A binder for this site on an acetyltransferase (GNAT) family protein has to settle against an exposed strand edge, where backbone groups offer hydrogen bonds and nonpolar side chains lie among glutamates, lysine and arginine. The chemical problem is to cover that mixed surface without stripping water from polar groups and leaving them unpartnered. Nothing here is measured: structures and effects on binding are all computed.

Target sequence: MSGSGKPTLIRAKGKEHTGRIIALINDIWPEHYTPIIGEAQVKYMLETYQSEAQITKEIQDGVEYYILSVNGSDAGYLALDNKKEAMYLSKLYVVNRLRNKGYGKFMNEFAEKRAAELGLTRIFLNVHKNNKNSIKAYEKMGYMKVREVIKEIGGGFIMDDYIMEKFI

Starting minibinder, 77 residues: MTLEELLRMFDRSNAVKKIRIIEEPGKKIVNVTLKNGSKLRFIFRKDGNRHILERAELNGKPIPKERVKWVLERILR

Predicted starting complex, target first:
């Protein structure tokens, strides 16, 4: 990295790590997603899909969660889910104050290395169609939009996503 | 055929443009638009922890359940 504090990724294993991930979620999600999906849907997502119970179950089911640490502080998180035919990049987030400093790219490079270690040749992800900054960032990292997925997620809410993918 | 199997077939294919998944009591409806404009519709019923195919259509015409995998293997190539 270009002279910034050296980032590291810490594999999440237990309750202490899950608690740190929940703190990061609560720091990031309201700020990042409220302009995209609205306050009501953010609250719904935090209670259902981004809850401590859900994250704990995902880790128990083999999803690889990592905490990004920069200069000893929690700065973001990454979740990778081996779908056998490809790596699903389930989560990639950096706290607002540390965005645009190369940390997202660092985490994606780790995801590519991890996928290769597992014998996978492709990474794919969901990104909300109105999350334009994230779409641009993924395009710069070599991802391409390949399809749209619209999913009813309960509570009267929908997620309207692009699927993006990269071959590695 | 399960919903998981179907979604895996879509993931392996470059022919799929758009997927819409609709949640209803005891079932899921999956509407698919292919890049060539064809439209697929699937109805899955909940069976325990899984969703099992109940009905499939291509461009509004029913596909017999026993032929669904064969049709999809051909049109998703």
């Amino acid at each position: 990295m270009s002279g910034s504090g050296k980032p590291t990724l810490i594999r999440a294993k237990g309750k202490e790590h899950t608690g740190r991930i929940i703190a990061l979620i609560n720091d990031i999600w309201p700020e990042h997603y409220t302009p995209i999906i609205g306050e009501a849907q953010v609250k719904y997502m935090l209670e259902t899909y981004q809850s401590e119970a859900q994250i704990t179950k995902e880790i128990q089911d083999g999803v690889e969660y990592y905490i990004l640490s920069v200069n000893g502080s929690d700065a973001g998180y990454l979740a990778l889910d081996n779908k056998k035919e490809a790596m699903y990049l389930s989560k990639l987030y950096v706290v607002n104050r540390l965005r645009n400093k190369g940390y997202g790219k660092f985490m994606n490079e780790f995801a590519e290395k991890r996928a290769a270690e597992l014998g996978l040749t492709r990474i794919f992800l969901n990104v909300h169609k109105n999350n334009k900054n994230s779409i641009k960032a993924y395009e710069k990292m070599g991802y391409m939009k390949v399809r749209e997925v619209i999913k009813e997620i309960g509570g009267g809410f929908i997620m309207d996503d692009y699927i993006m993918e990269k071959f590695i | 055929m399960t919903l998981e199997e179907l979604l895996r077939m879509f993931d392996r294919s470059n022919a799929v443009k758009k997927i819409r998944i609709i949640e209803e009591p005891g079932k899921k409806i999956v509407n698919v638009t292919l890049k060539n404009g064809s439209k697929l519709r699937f109805i899955f019923r909940k069976d325990g922890n899984r969703h099992i195919l109940e009905r499939a259509e291509l461009n509004g015409k029913p596909i017999p359940k026993e032929r669904v995998k064969w049709v999809l293997e051909r049109i998703l190539r």

The binder's first strand runs along target residues E148 to E152, while its first helix and the following loop meet target E85, R122 and R147. Each variant is made from and compared with the incumbent, the best design so far. All edits are in the binder, and residues numbered above 77 belong to the target.

The first variant has V to P at position 16, I to A at position 19 and I to T at position 21. Loop residue V16 grazes V146 and R147. In the strand, I19 pairs its backbone with E148 and I150 and rests on V149, while I21 pairs with I150 and E152 and rests on K151. Seemingly, this variant's predicted affinity is far lower than the incumbent's. No reliable pose emerges. Smaller side chains may weaken packing and proline may distort the loop, but these effects cannot be separated.

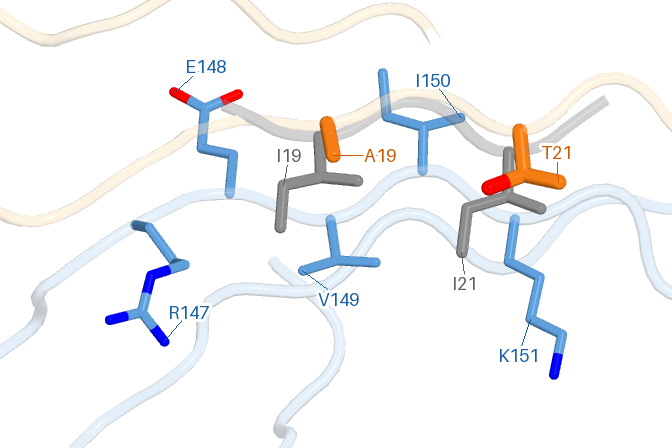
I to A at position 19 and I to T at position 21 are overlaid on the earlier pose, with old side chains gray, new ones orange and target R147 to K151 blue. Only one of the repeated predictions is pictured each time, with dashes for its possible hydrogen bonds; a bond that most other predictions lack is treated as absent in the text.

Consider V to E at position 16 with K to Y at position 18, where the valine brushes V146 and R147 and the lysine lies across E148 and I150. The pair tends to worsen modelled binding greatly, and the binder's placement becomes uncertain. A charge replacing valine or a rigid ring replacing lysine could each be responsible.

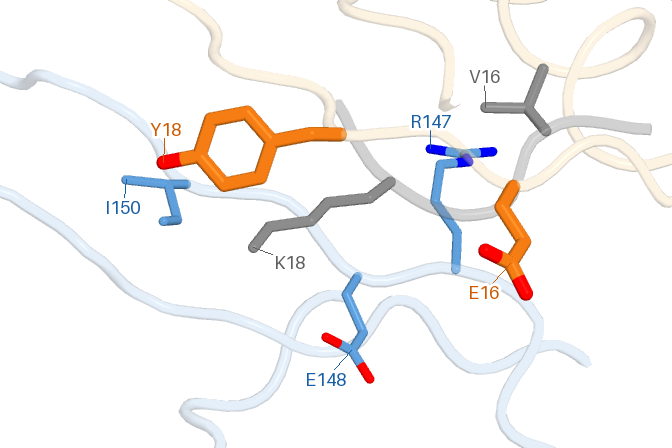
K to Y at position 18 and V to E at position 16 appear with target R147, E148 and I150.

Next come R to K at position 12, a helix site touching E85, and K to L at position 18, against E148 and I150. Should these edits be made, recognition of the target is predicted to continue about unaltered, so the starting design stays. Both new residues keep the old contacts, suggesting that position 18 uses lysine's hydrocarbon stem more than its charge.

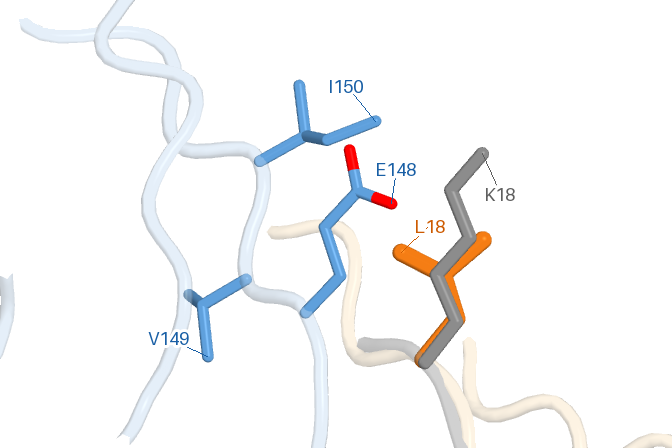
K to L at position 18 is shown beside target E148, V149 and I150.

Another variant has R to E at position 12, I to K at position 19 and E to K at position 23. R12 touches E85, I19 covers V149 from the paired strand, and E23 has a backbone hydrogen bond with E152. When these edits are applied, modelled contact with the target should weaken sharply. No dependable complex results. Plausibly, E12 repels E85, or K19 brings charge into a nonpolar contact.

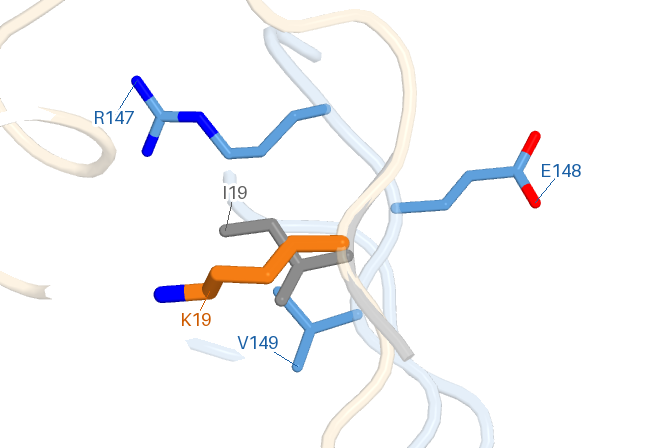
I to K at position 19 is overlaid on the earlier pose near target R147, E148 and V149.

Take N to Y at position 14 and E to L at position 23. N14, in the loop, has no lasting target contact, and E23 has its backbone bond with E152. The pair is predicted to be favorable for binding, and the variant becomes the incumbent. Y14 lies against V146, E165 and F167 and hydrogen-bonds to E165. L23 keeps the backbone bond and adds packing against E152 and I153. Binder D11 trades its salt bridge with R122 for a backbone hydrogen bond. The gain may come from covering more surface or from removing an acid beside E152.

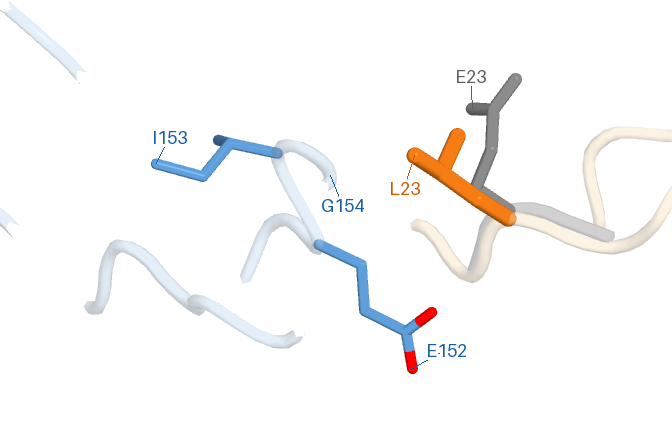
E to L at position 23 appears with target E152, I153 and G154.

On this background come I to K at position 19 and I to D at position 21. Both isoleucines pair with the target strand, I19 resting on R147 and V149, and I21 on K151. The variant's computed affinity seems far lower than the incumbent's, and its pose is unresolved. Charged side chains probably substitute poorly for isoleucine's packing, and aspartate is also a poor strand former.

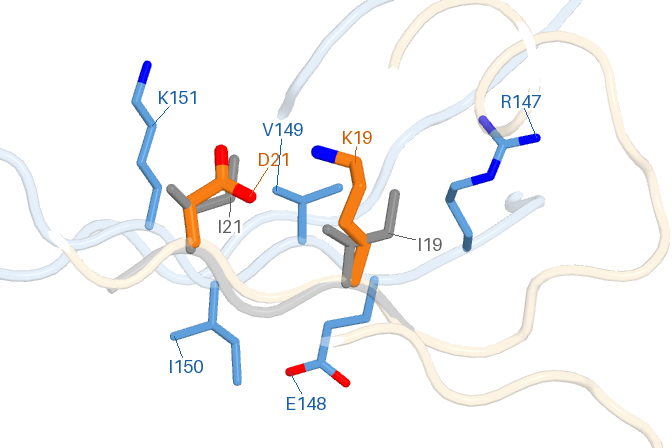
I to K at position 19 and I to D at position 21 are overlaid on the earlier pose along target R147 to K151.

Consider D to Y at position 11, I to M at position 19 and R to V at position 20. D11 has a backbone bond with R122, I19 meets R147 and V149, and R20 leans on I150. Together the edits worsen predicted binding substantially. Y11 reaches F124 and I163 and makes a backbone bond with R147, M19 keeps the pairing and V149, and V20 stays on I150. However, R147 loses its packing with position 19 and its backbone bond with binder F10, which may outweigh the new contacts.

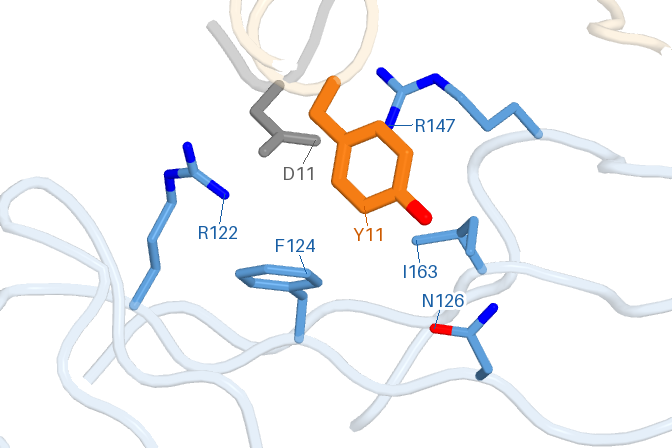
D to Y at position 11 is shown among target R122, F124, R147 and I163.

The next edits are I to N at position 21, L to F at position 23 and K to E at position 35. I21 rests on K151, L23 on E152 and I153, and loop residue K35 skims V146. Should they be made, recognition is expected to deteriorate severely. The binder has no well-defined placement. A short polar residue at position 21 is again a suspect, though it is not tested alone.

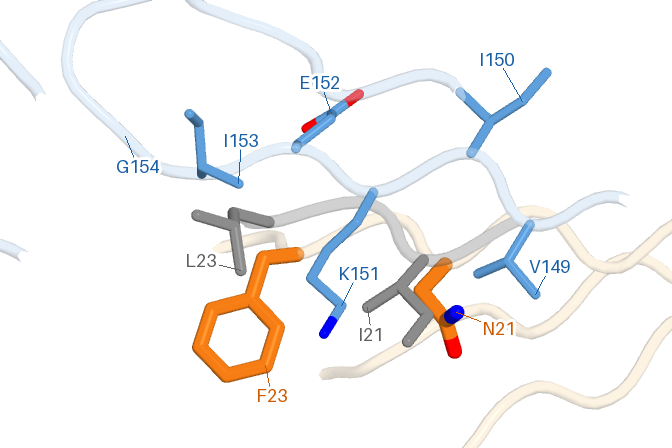
I to N at position 21 and L to F at position 23 appear along target V149 to G154.

Along the strand, R to Q at position 20, I to V at position 22 and L to D at position 23 replace residues touching I150, E152, and both E152 and I153, respectively. With these applied, computed binding should weaken greatly. V22 still meets E152, but Q20 only grazes I150, and D23 hardly reaches E152, losing the backbone bond and I153. Binder D11 shifts its backbone bond from R122 to R147. Repulsion between D23 and E152 may loosen the strand's end.

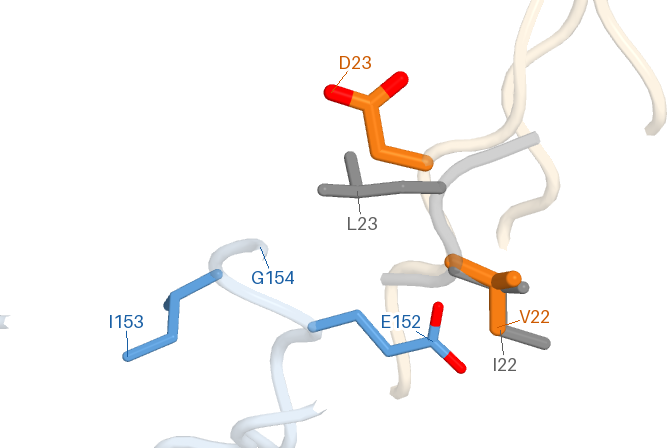
L to D at position 23 and I to V at position 22 are shown with target E152, I153 and G154.

Now take I to Y at position 21, I to L at position 22 and V to A at position 32. I21 touches K151 and I22 touches E152, while V32, in the second strand, has no persistent target contact. This set is favorable for modelled binding and is carried forward. Y21 preserves the pairing and spans K151 and V149, which I19 relinquishes. L22 stays on E152, A32 remains out of contact, and D11 exchanges its backbone bond with R122 for the salt bridge. The broad ring may cover the valine and lysine stem better than isoleucine does, although the other edits could contribute.

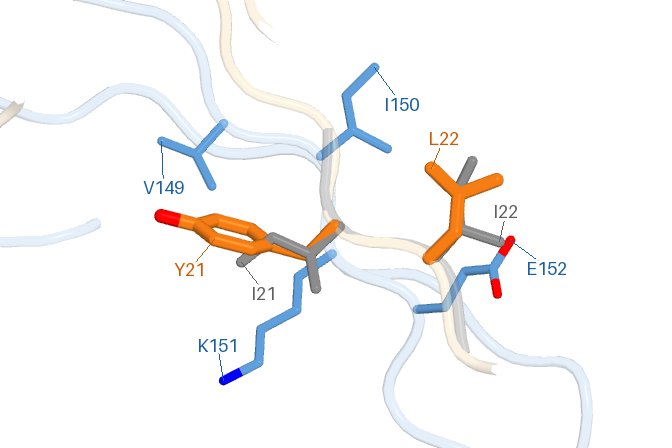
I to Y at position 21 and I to L at position 22 appear beside target V149 to E152.

The following variant has F to L at position 10, D to L at position 11 and R to D at position 20. F10 has a backbone bond with R147, D11 bridges to R122, and R20 lies on I150. Seemingly, predicted affinity is much lower than the incumbent's. Without a trustworthy pose the cause is unclear, but D20 would add negative charge beside a glutamate-rich strand.

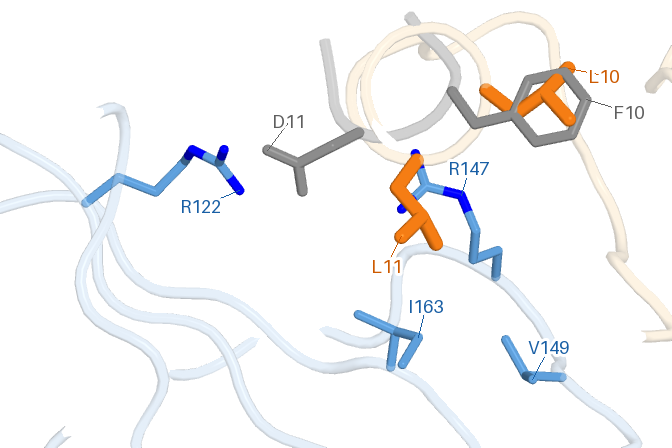
D to L at position 11 and F to L at position 10 are overlaid on the earlier pose near target R122, R147, V149 and I163.

Consider D to Y at position 11, Y to L at position 14 and I to W at position 19. D11 bridges to R122, Y14 touches V146 and bonds to E165, and I19 rests on R147. The combination tends to worsen computed binding markedly, leaving no credible pose. Leucine cannot supply tyrosine's hydroxyl, and tryptophan may crowd the paired strands.

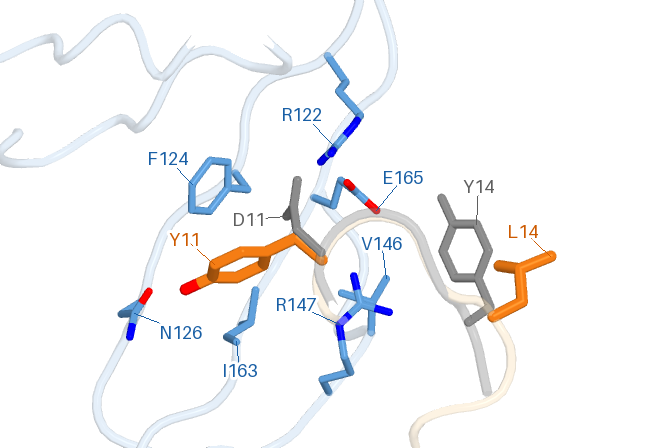
D to Y at position 11 and Y to L at position 14 are shown with target R122, F124, V146 and E165.

Next are D to Q at position 11, K to E at position 17 and R to W at position 20. D11 holds the R122 salt bridge, K17 pairs its backbone with E148, and R20 touches I150. Should these be made, modelled recognition will deteriorate steeply. Q11 gives up the bridge and meets F124, E17 and W20 keep the old contacts, and I19 regains V149. Electrostatics may explain the drop, since the binder strand loses positive charge and gains an acid beside E148.

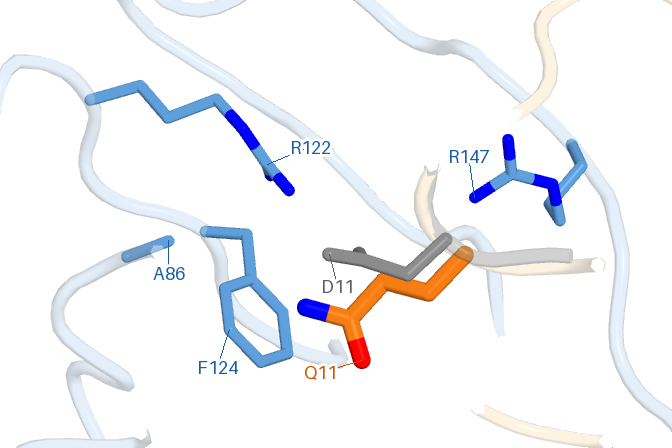
D to Q at position 11 appears among target A86, R122, F124 and R147.

Another variant has R to L at position 12, K to H at position 17 and K to H at position 18. In this incumbent R12 has no stable contact, K17 pairs with E148, and K18 lies across E148 and I150. When the edits are applied, predicted binding should weaken considerably. The histidines keep those contacts, L12 touches E85, V16 meets R147, I19 meets V149, and R20 bridges to E152, while D11 loses its bridge to R122. The contacts do not readily explain so large a loss; reduced positive charge might.

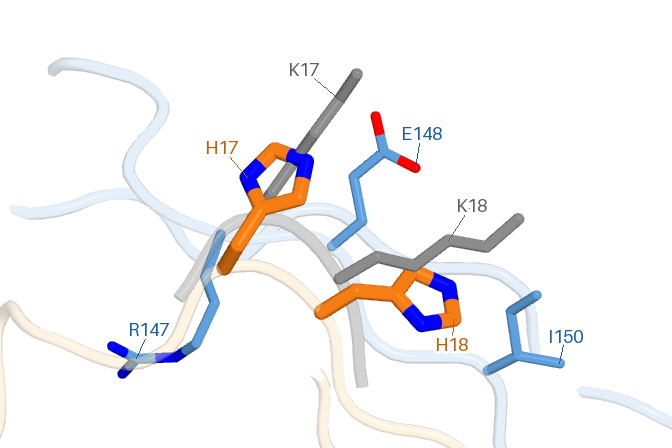
K to H at positions 17 and 18 is shown beside target R147, E148 and I150.

Take R to A at position 8, D to I at position 11 and H to W at position 51. D11 bridges to R122, whereas R8 in the helix and H51 in the fourth strand make no sustained contact. The set is predicted to be favorable for binding and gives a new incumbent. I11 nestles against K83, E85 and F124 with a backbone bond to R122, A8 grazes E85, and W51 stays off the target. Binder R12 returns to E85, Y14 hydrogen-bonds to R122, and V16 gains a backbone bond with R147. A better-seated helix and loop may repay the lost salt bridge, though no single edit can be credited.

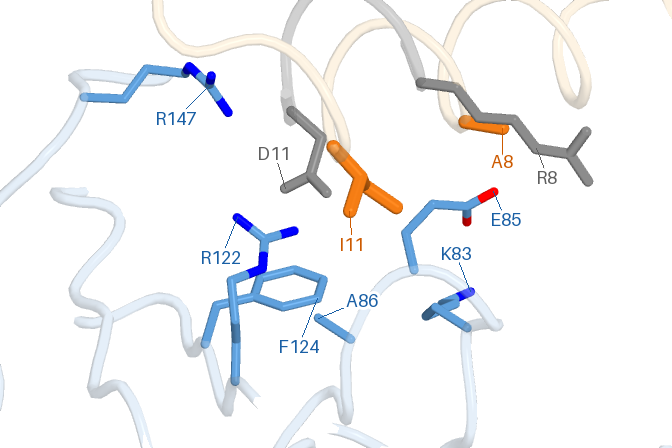
D to I at position 11 and R to A at position 8 appear with target K83, E85, R122 and F124.

This incumbent is the best design overall, predicted to bind far better than the start and with a confidently modelled interface: MTLEELLAMFIRSYAVKKIRYLLEPGKKIVNATLKNGSKLRFIFRKDGNRWILERAELNGKPIPKERVKWVLERILR

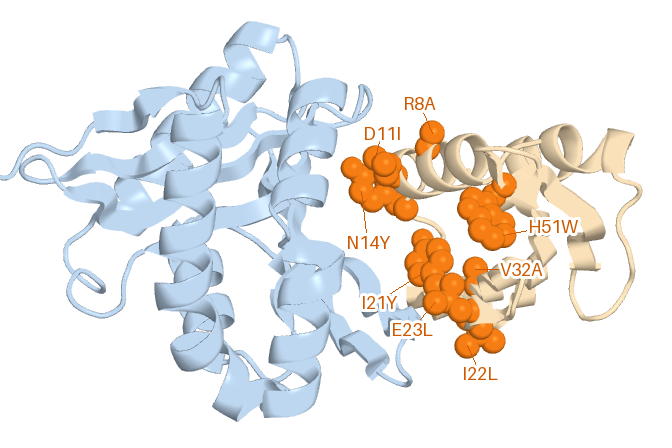
The whole final complex shows the target in pale blue and the binder in pale orange, with side chains that differ from the start as orange spheres.

The predictions favor a binder strand whose positions 17, 19 and 21 pair backbone to backbone with target E148, I150 and E152. Its preferred side chains are isoleucine at 19, a large packing residue such as tyrosine at 21, and leucine at 23 to reach I153. Position 18 appears to accept either lysine or leucine. In the helix and loop, the predictions favor tyrosine at 14, bonding to E165 and R122, along with backbone bonds to R147. Isoleucine suits position 11 in the company of A8 and W51, but touching F124 is not enough, since poorer variants with tyrosine or glutamine do so too.

Because the edits come in groups, the cautions are inferences. The predictions disfavor replacing I19, putting small polar residues at 21, placing proline or glutamate at 16, and making the binder strand more negative where it faces the target's glutamates.